# Side-chain replacements in a minibinder against U8 snoRNA-decapping enzyme

The site on U8 snoRNA-decapping enzyme poses a mixed chemical problem. A binder must cover a hydrophobic sheet, satisfy the hydrogen bonds of a strand edge and accommodate the arginines around both. All structures and binding effects described here are predicted by computation, and none has been measured.

Target sequence: MAGIRKLELEEALTLGSGWRHACHALLYAPDPGMLFGRIPLRYAVLMQMRFDGRLGFPGGFVNMQDGGLEAGLNRELTEELGEAVADFRVERADYRSSHAGPGARIVAHFYAKRLTLQQLVAVEMGAPRAKDHGLEVGPGPRTPPP

Starting binder: EDEEEVIFALQRAALLAERRRQFGRPPDLSAEELQALFEKVSGRARLRISSRRGPGIVRFVVSSADR

The two are predicted to dock like this:
């Protein structure tokens, strides 16, 4: 396939200033509910939907000079998802993998963050609907991870 | 077990989206592509939108599929 390769995190962090870093959060929660009252659910997942119906993961390019990958990712998540993100932080322990492609000098870092269902729903309900920056996100309950 | 399958499917989806960015396209995928990745990883998992439609953050639910 097209030469996207997996990197160890240590190598990815030494690539130098010619590289752009992207970070994305795979936000999921166990969901004990039922669909249509009879189909057991297993998990809920949050994604970003564009107006054309295509889907992406929260996150984006981060500035390595602003405290590193996780600090940059959490800043991006706050901007994209609103204040409910303050109830959790994506941390190094959530890191899963880094991948670099052959041409664009972009390395992408993926983090999988388990949330409680309450946290996930609070993010969903509080996220800005469009690029309107004037929307206020009401304070959600803060439930730190155990 | 189930949790690791979900994470792995999400990682495969994220990697597919990132591959598009590496070729100058938006890092996104269709709902059909996401569903297919879940089916490939966990056999017959179903993925459904459980929140309102339209631009913005949406919630998907993962349920067990039929055999």
């Amino acid at each position: 396939m097209a030469g996207i390769r997996k990197l160890e995190l240590e190598e990815a962090l030494t690539l130098g200033s010619g590289w752009r870093h992207a970070c994305h959060a795979l936000l999921y929660a166990p969901d004990p509910g039922m669909l249509f009252g009879r189909i057991p659910l297993r998990y809920a997942v949050l994604m970003q939907m564009r107006f054309d119906g295509r889907l992406g993961f929260p996150g984006g390019f981060v500035n390595m000079q602003d405290g590193g990958l996780e600090a940059g990712l959490n800043r991006e998540l706050t901007e994209e998802l609103g204040e409910a993100v303050a109830d959790f932080r994506v941390e190094r322990a959530d890191y899963r993998s880094s991948h670099a492609g052959p041409g664009a000098r972009i390395v992408a870092h993926f983090y999988a963050k388990r949330l409680t269902l309450q946290q996930l729903v609070a993010v969903e309900m509080g996220a800005p609907r469009a690029k309107d920056h004037g929307l206020e996100v009401g304070p959600g309950p803060r439930t730190p991870p155990p | 077990e189930d949790e690791e399958e979900v994470i792995f499917a999400l990682q495969r989806a994220a990697l597919l989206a990132e591959r598009r960015r590496q070729f100058g396209r938006p890092p996104d995928l269709s709902a059909e592509e996401l569903q297919a990745l879940f089916e490939k990883v966990s056999g017959r998992a179903r993925l459904r939108i459980s929140s309102r439609r339209g631009p913005g953050i949406v919630r998907f639910v993962v349920s067990s599929a039929d055999r």

The 67-residue binder lays its first helix across the target's sheet and pairs its second strand with the backbone of target residues 42–49. Each variant is made from, and compared with, the incumbent, the best design up to that point.

## The central loop, first helix and first strand

L29W+R48I is predicted to destabilize the complex greatly. Binder Trp29 keeps the backbone hydrogen bond to target Leu55 and adds contact with target Met47, Gly56 and Phe57, while binder Ile48 meets target Leu35 as the arginine did. Binder Ala13 loses target Phe57, however, and Ala14 loses target Phe110, so the indole may compete with the helix for space.

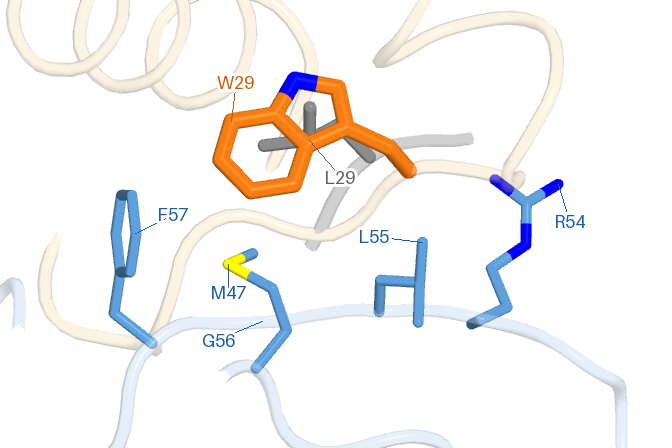
L29W near target Met47, Leu55 and Phe57, with the old side chain gray, the new one orange and target residues blue. Dashes in these pictures mark polar contacts in a single prediction; the text goes by what most predictions agree on, which may be fewer bonds.

R19N+L29Y leaves predicted stability essentially unchanged, and the starting design remains the incumbent. Binder Asn19 still touches target Met1 but loses target Ile4. Binder Tyr29 makes only the existing backbone bond to target Leu55, which suggests that this position serves mainly through its main chain.

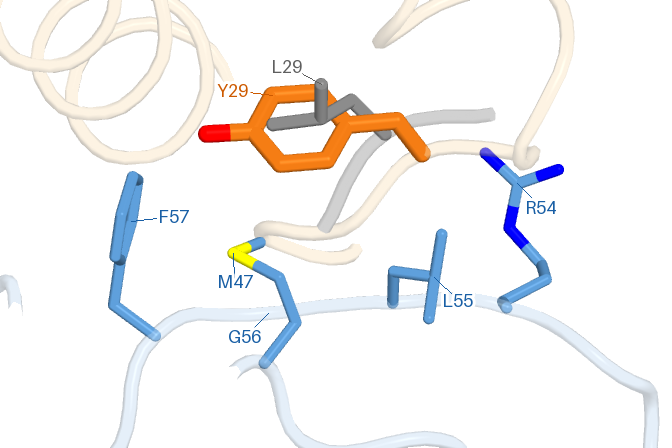
L29Y beside target Met47, Leu55 and Phe57.

Q11W+R48L gives a large predicted loss. Binder Trp11 trades the glutamine's contacts with target Leu26 and Arg96 for target Phe57 and Phe110, while binder Leu48 retains target Leu35. The binder settles differently, with its Ile7 leaving target Arg96, so the ring may be too bulky for the helix to keep its seat.

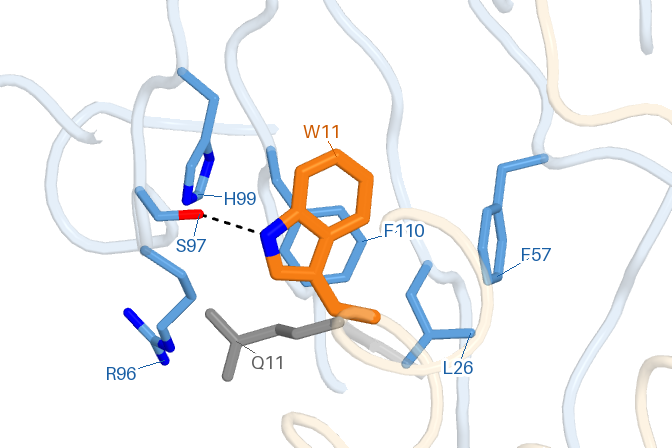
Q11W among target Leu26, Phe57, Arg96 and Phe110.

For Q11E+R48V, the prediction is no appreciable change, and the incumbent stays. Binder Glu11 forms a salt bridge with target Arg96 but gives up target Leu26, possibly an even exchange. Binder Val48 still reaches target Leu35, so that contact does not require arginine.

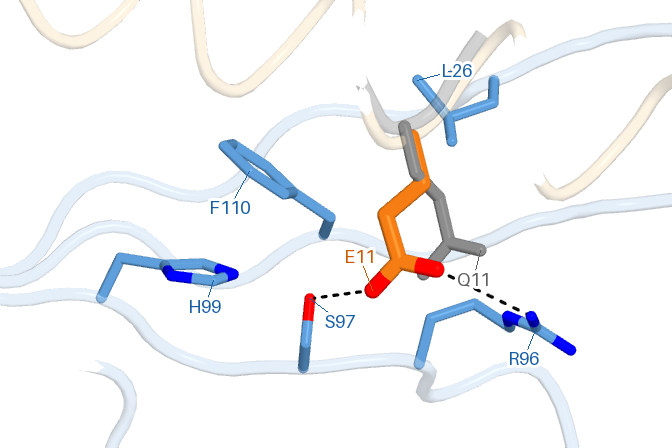
Q11E near target Leu26, Arg96 and Ser97.

A large predicted loss follows E4L+L29Y. Binder Leu4 forfeits the salt bridge to target Arg96 and finds no lasting partner, while binder Tyr29 now rests against target Met47 and Leu55. Because L29Y also appears in a neutral variant, the missing carboxylate is the likelier cause.

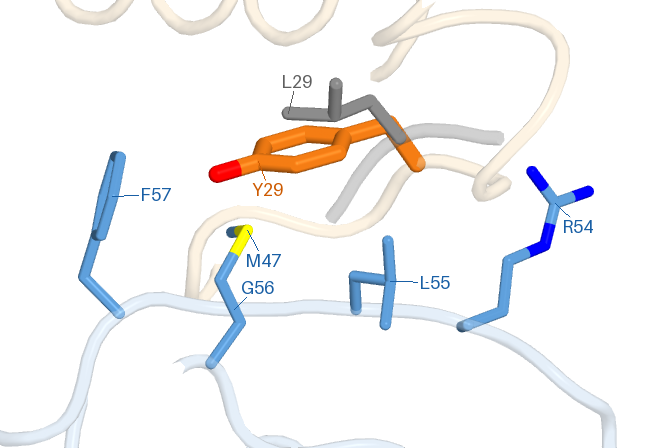
L29Y alongside target Met47, Leu55 and Gly56.

## The paired strand and the helix contacts

R53Y+R59Q is predicted to destabilize the complex. Binder Tyr53 lies against target Glu124 and Met125, whereas the arginine only grazed target Arg129. The shorter, neutral binder Gln59 keeps target Ala44 but loses both target Leu120 and the salt bridge to Glu124, which may outweigh the new aromatic contacts.

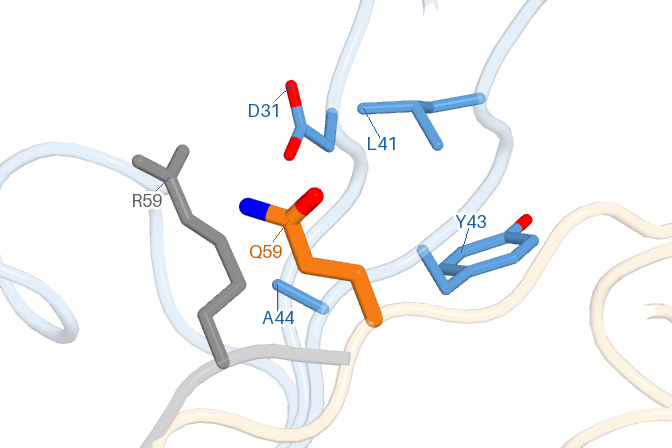
R59Q near target Leu41, Tyr43 and Ala44, with the old binder superimposed on the new pose.

L15Q+E33G is predicted to destabilize the complex severely. Binder Gln15 stays against target His99 and adds a hydrogen bond to it, but binder Gly33 abandons the salt bridge to target Arg54. Glycine also tends to loosen helices, making E33G a plausible cause, although neither replacement is tested alone.

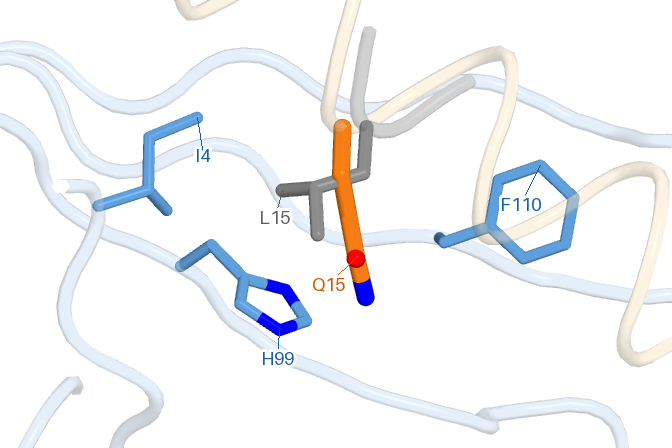
L15Q with target Ile4, His99 and Phe110.

L10S+L29D brings a large predicted loss, and no reliable binding arrangement emerges. In the incumbent, binder Leu10 nestles among target Leu26, Val45 and Phe57, and binder Leu29 bonds to the backbone of target Leu55. A small polar residue and an acid probably suit these hydrophobic surroundings poorly, but their effects cannot be separated.

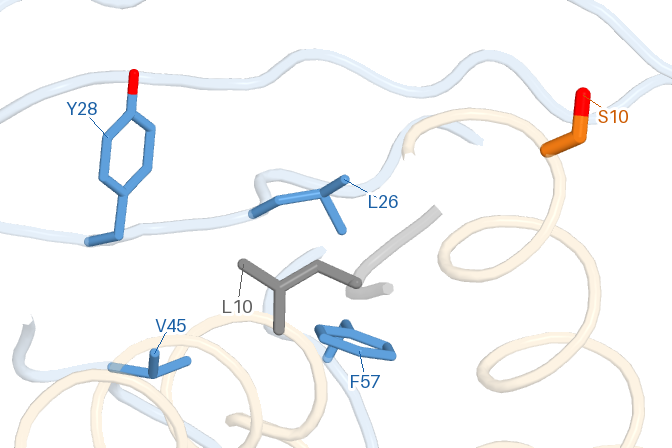
L10S near target Leu26, Val45 and Phe57, with the variant superimposed on the earlier design's pose.

The outcome of R21L+R59K is a predicted loss. Binder Leu21 keeps target Phe61 but loses target Ile106 and the hydrogen bond to His24. Binder Lys59 preserves the arginine's contacts, including the salt bridge to target Glu124, and adds target Leu46, so suspicion falls mainly on position 21.

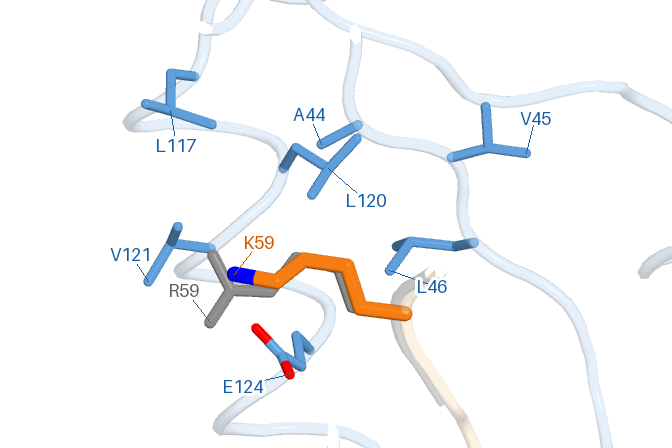
R59K among target Ala44, Leu46, Leu120 and Glu124.

## The amino terminus, first helix and central loop

D2E+R21K is predicted to destabilize the complex. Binder Glu2 maintains the salt bridge to target Arg42 and also reaches target Tyr43. Binder Lys21 holds none of the arginine's contacts with target His24, Phe61 and Ile106. Together with the leucine result, this suggests that the flat, hydrogen-bonding guanidinium group matters beyond its charge.

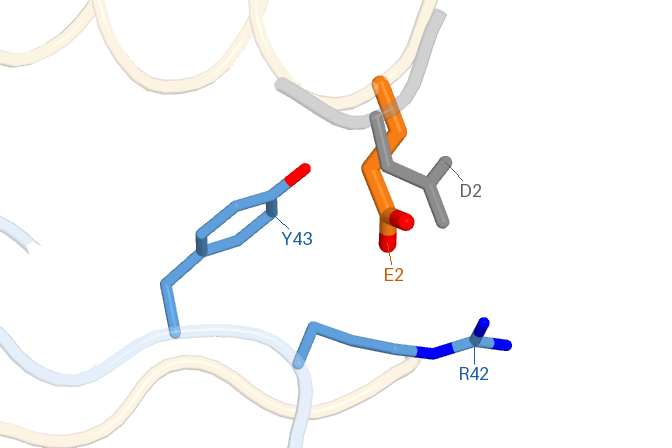
D2E beside target Arg42 and Tyr43.

With D2N+R20K comes a predicted loss. The neutral binder Asn2 gives up the salt bridge and only brushes target Arg42 and Tyr43. Binder Lys20, like the arginine before it, puts a positive charge near target Arg54, so an attraction disappears while a likely repulsion remains.

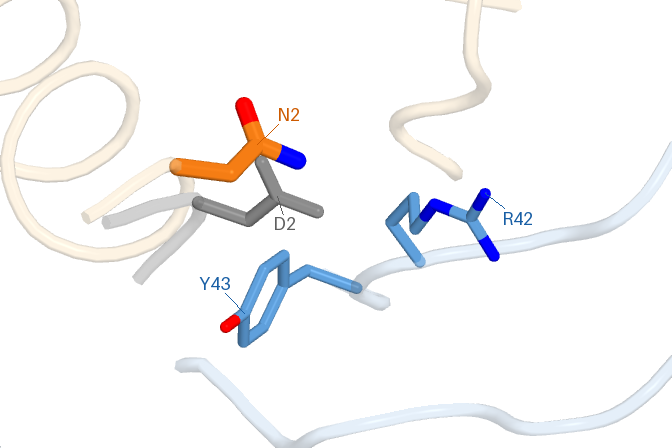
D2N beside target Arg42 and Tyr43.

Q11V+R19L produces a large predicted loss and leaves the binder without a dependable placement. The replaced binder glutamine meets target Leu26 and Arg96, and the replaced arginine meets target Met1 and Ile4. Valine is short, nonpolar and a weaker helix former, and position 19 accepts asparagine in a neutral variant. Q11V is therefore the stronger suspect, though no new contacts are available to confirm this.

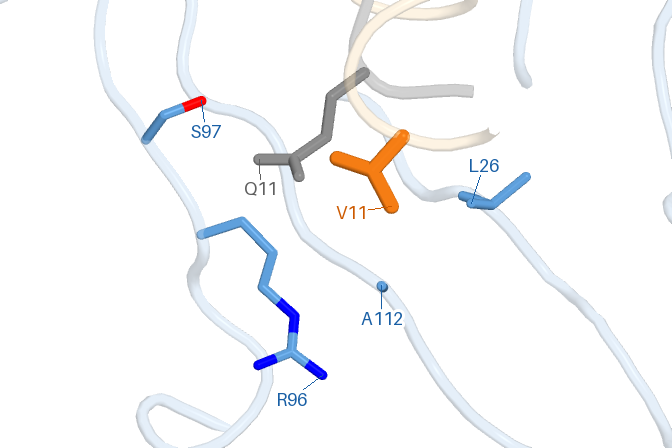
Q11V near target Leu26, Arg96 and Ser97.

Q11E+D28A is predicted to stabilize the complex and becomes the incumbent. Binder Glu11 forms a salt bridge with target Arg96, hydrogen-bonds to Ser97 and touches Phe110. Binder Ala28 surrenders the aspartate's salt bridges to target Arg50 and Arg54, yet stays against both and adds target Leu55, while binder Pro26 gains target Arg50. Closer loop packing may repay the lost charge pairs. Q11E is neutral alongside R48V, so the gain cannot be assigned to either replacement alone.

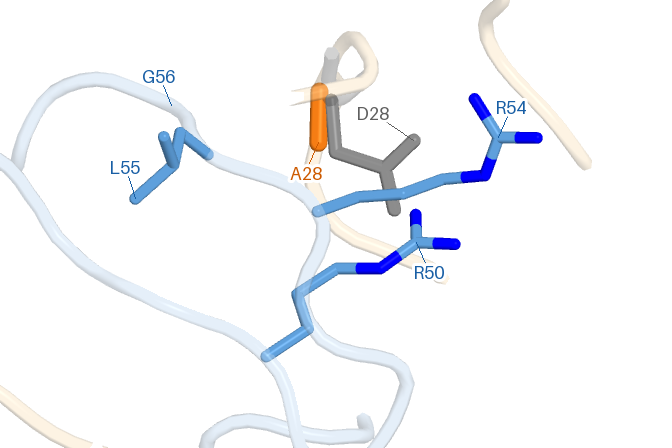
D28A beside target Arg50, Arg54 and Leu55.

## Hydrophobic faces of the strand and helices

F60L+V62F is predicted to destabilize the complex relative to the new incumbent. Both binder residues keep their backbone hydrogen bonds. Leu60 retains target Met47 but loses target Leu55, while Phe62 adds target Val45 to its contact with target Tyr43. An aromatic ring at 62 apparently does not substitute for one at 60.

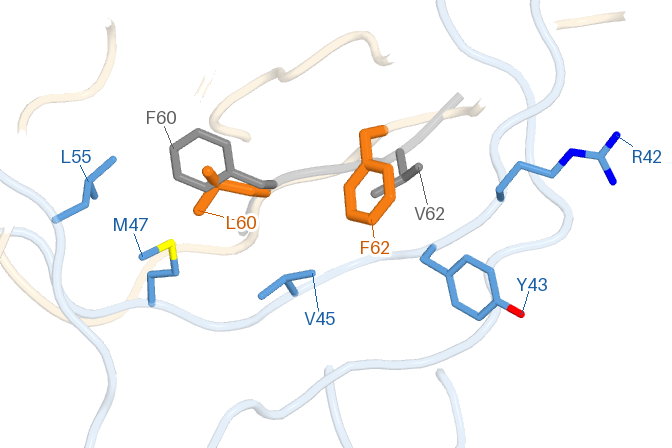
F60L+V62F along target Tyr43, Val45, Met47 and Leu55.

A14F+I57P yields a predicted gain, and both replacements are carried forward with Q11E+D28A. Binder Phe14 keeps the alanine's contacts with target Phe57 and Phe110 and extends to target His24 and Ala108, plausibly filling vacant space in an aromatic pocket. Binder Pro57 retains target Leu46, Glu124 and Ala127 but loses Met47, Gln48 and Leu81. Proline may stiffen the start of the strand, although the two contributions are unresolved.

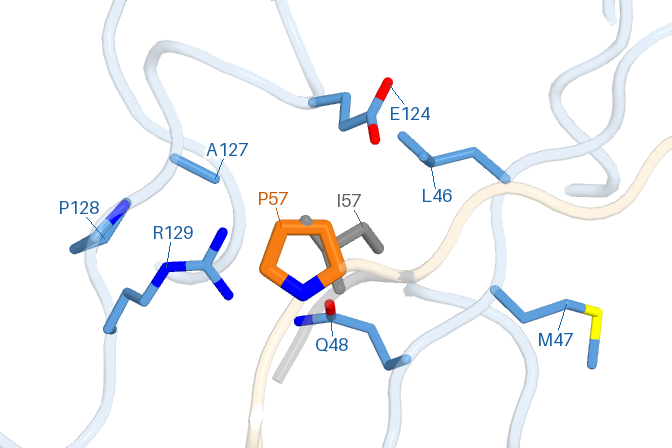
I57P near target Leu46, Glu124 and Ala127.

A17I+A31V has no clear effect on predicted stability, so the incumbent is kept. Binder Ile17 reaches target Phe57, where alanine made no persistent contact, and binder Val31 firms up a marginal contact with target Leu55. These additions may be offset as binder Arg21 loses its hydrogen bond to target His24 and binder Pro26 leaves target Arg50.

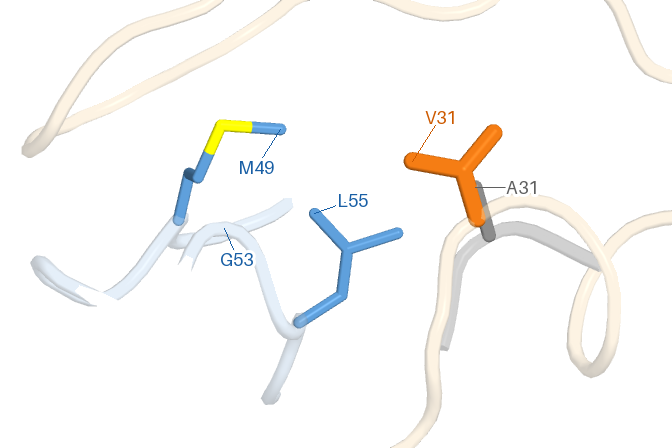
A31V near target Met49, Gly53 and Leu55.

## The interface as a whole

The best design carries Q11E+A14F+D28A+I57P. It has a confidently modelled interface and is predicted to form a more stable complex than the starting binder.

Final binder: EDEEEVIFALERAFLLAERRRQFGRPPALSAEELQALFEKVSGRARLRISSRRGPGPVRFVVSSADR

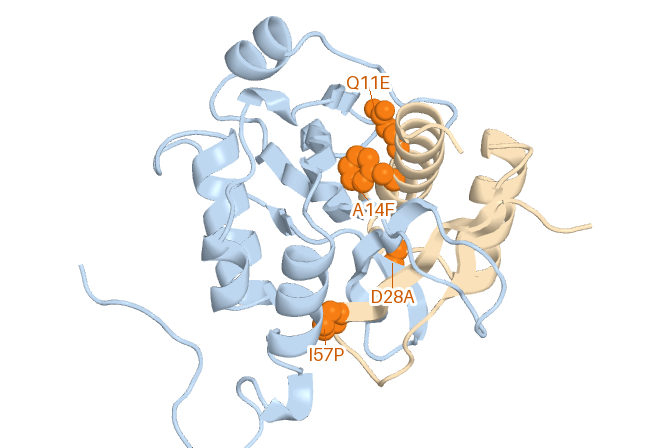
The final complex, with the target pale blue, the binder pale orange and side chains that differ from the start as orange spheres.

The predictions favor a hydrophobic core, with binder Leu10 and Phe14 against the target surface formed by Leu26, Phe57 and Phe110, and binder Phe60 against target Met47 and Leu55. Backbone bonds from binder residues 56, 58, 60 and 62 hold the target's strand edge, with proline accommodated at 57.

Around this core, they favor binder acids at 4 and 33, facing target Arg96 and Arg54, and glutamate at 11, which in the final model bonds to target Ser97. Binder position 21 appears to need arginine for target His24, and 59 a long positive side chain for target Glu124. Alanine serves at binder position 28 despite the neighboring target arginines. These preferences are inferred from paired replacements.

The predictions argue against tryptophan at binder positions 11 or 29, valine at 11, polar residues at 10 or 29 that are as small as serine or aspartate, and glycine at 33. Added contact seems a poor trade when it displaces the first helix or costs one of the favored polar interactions.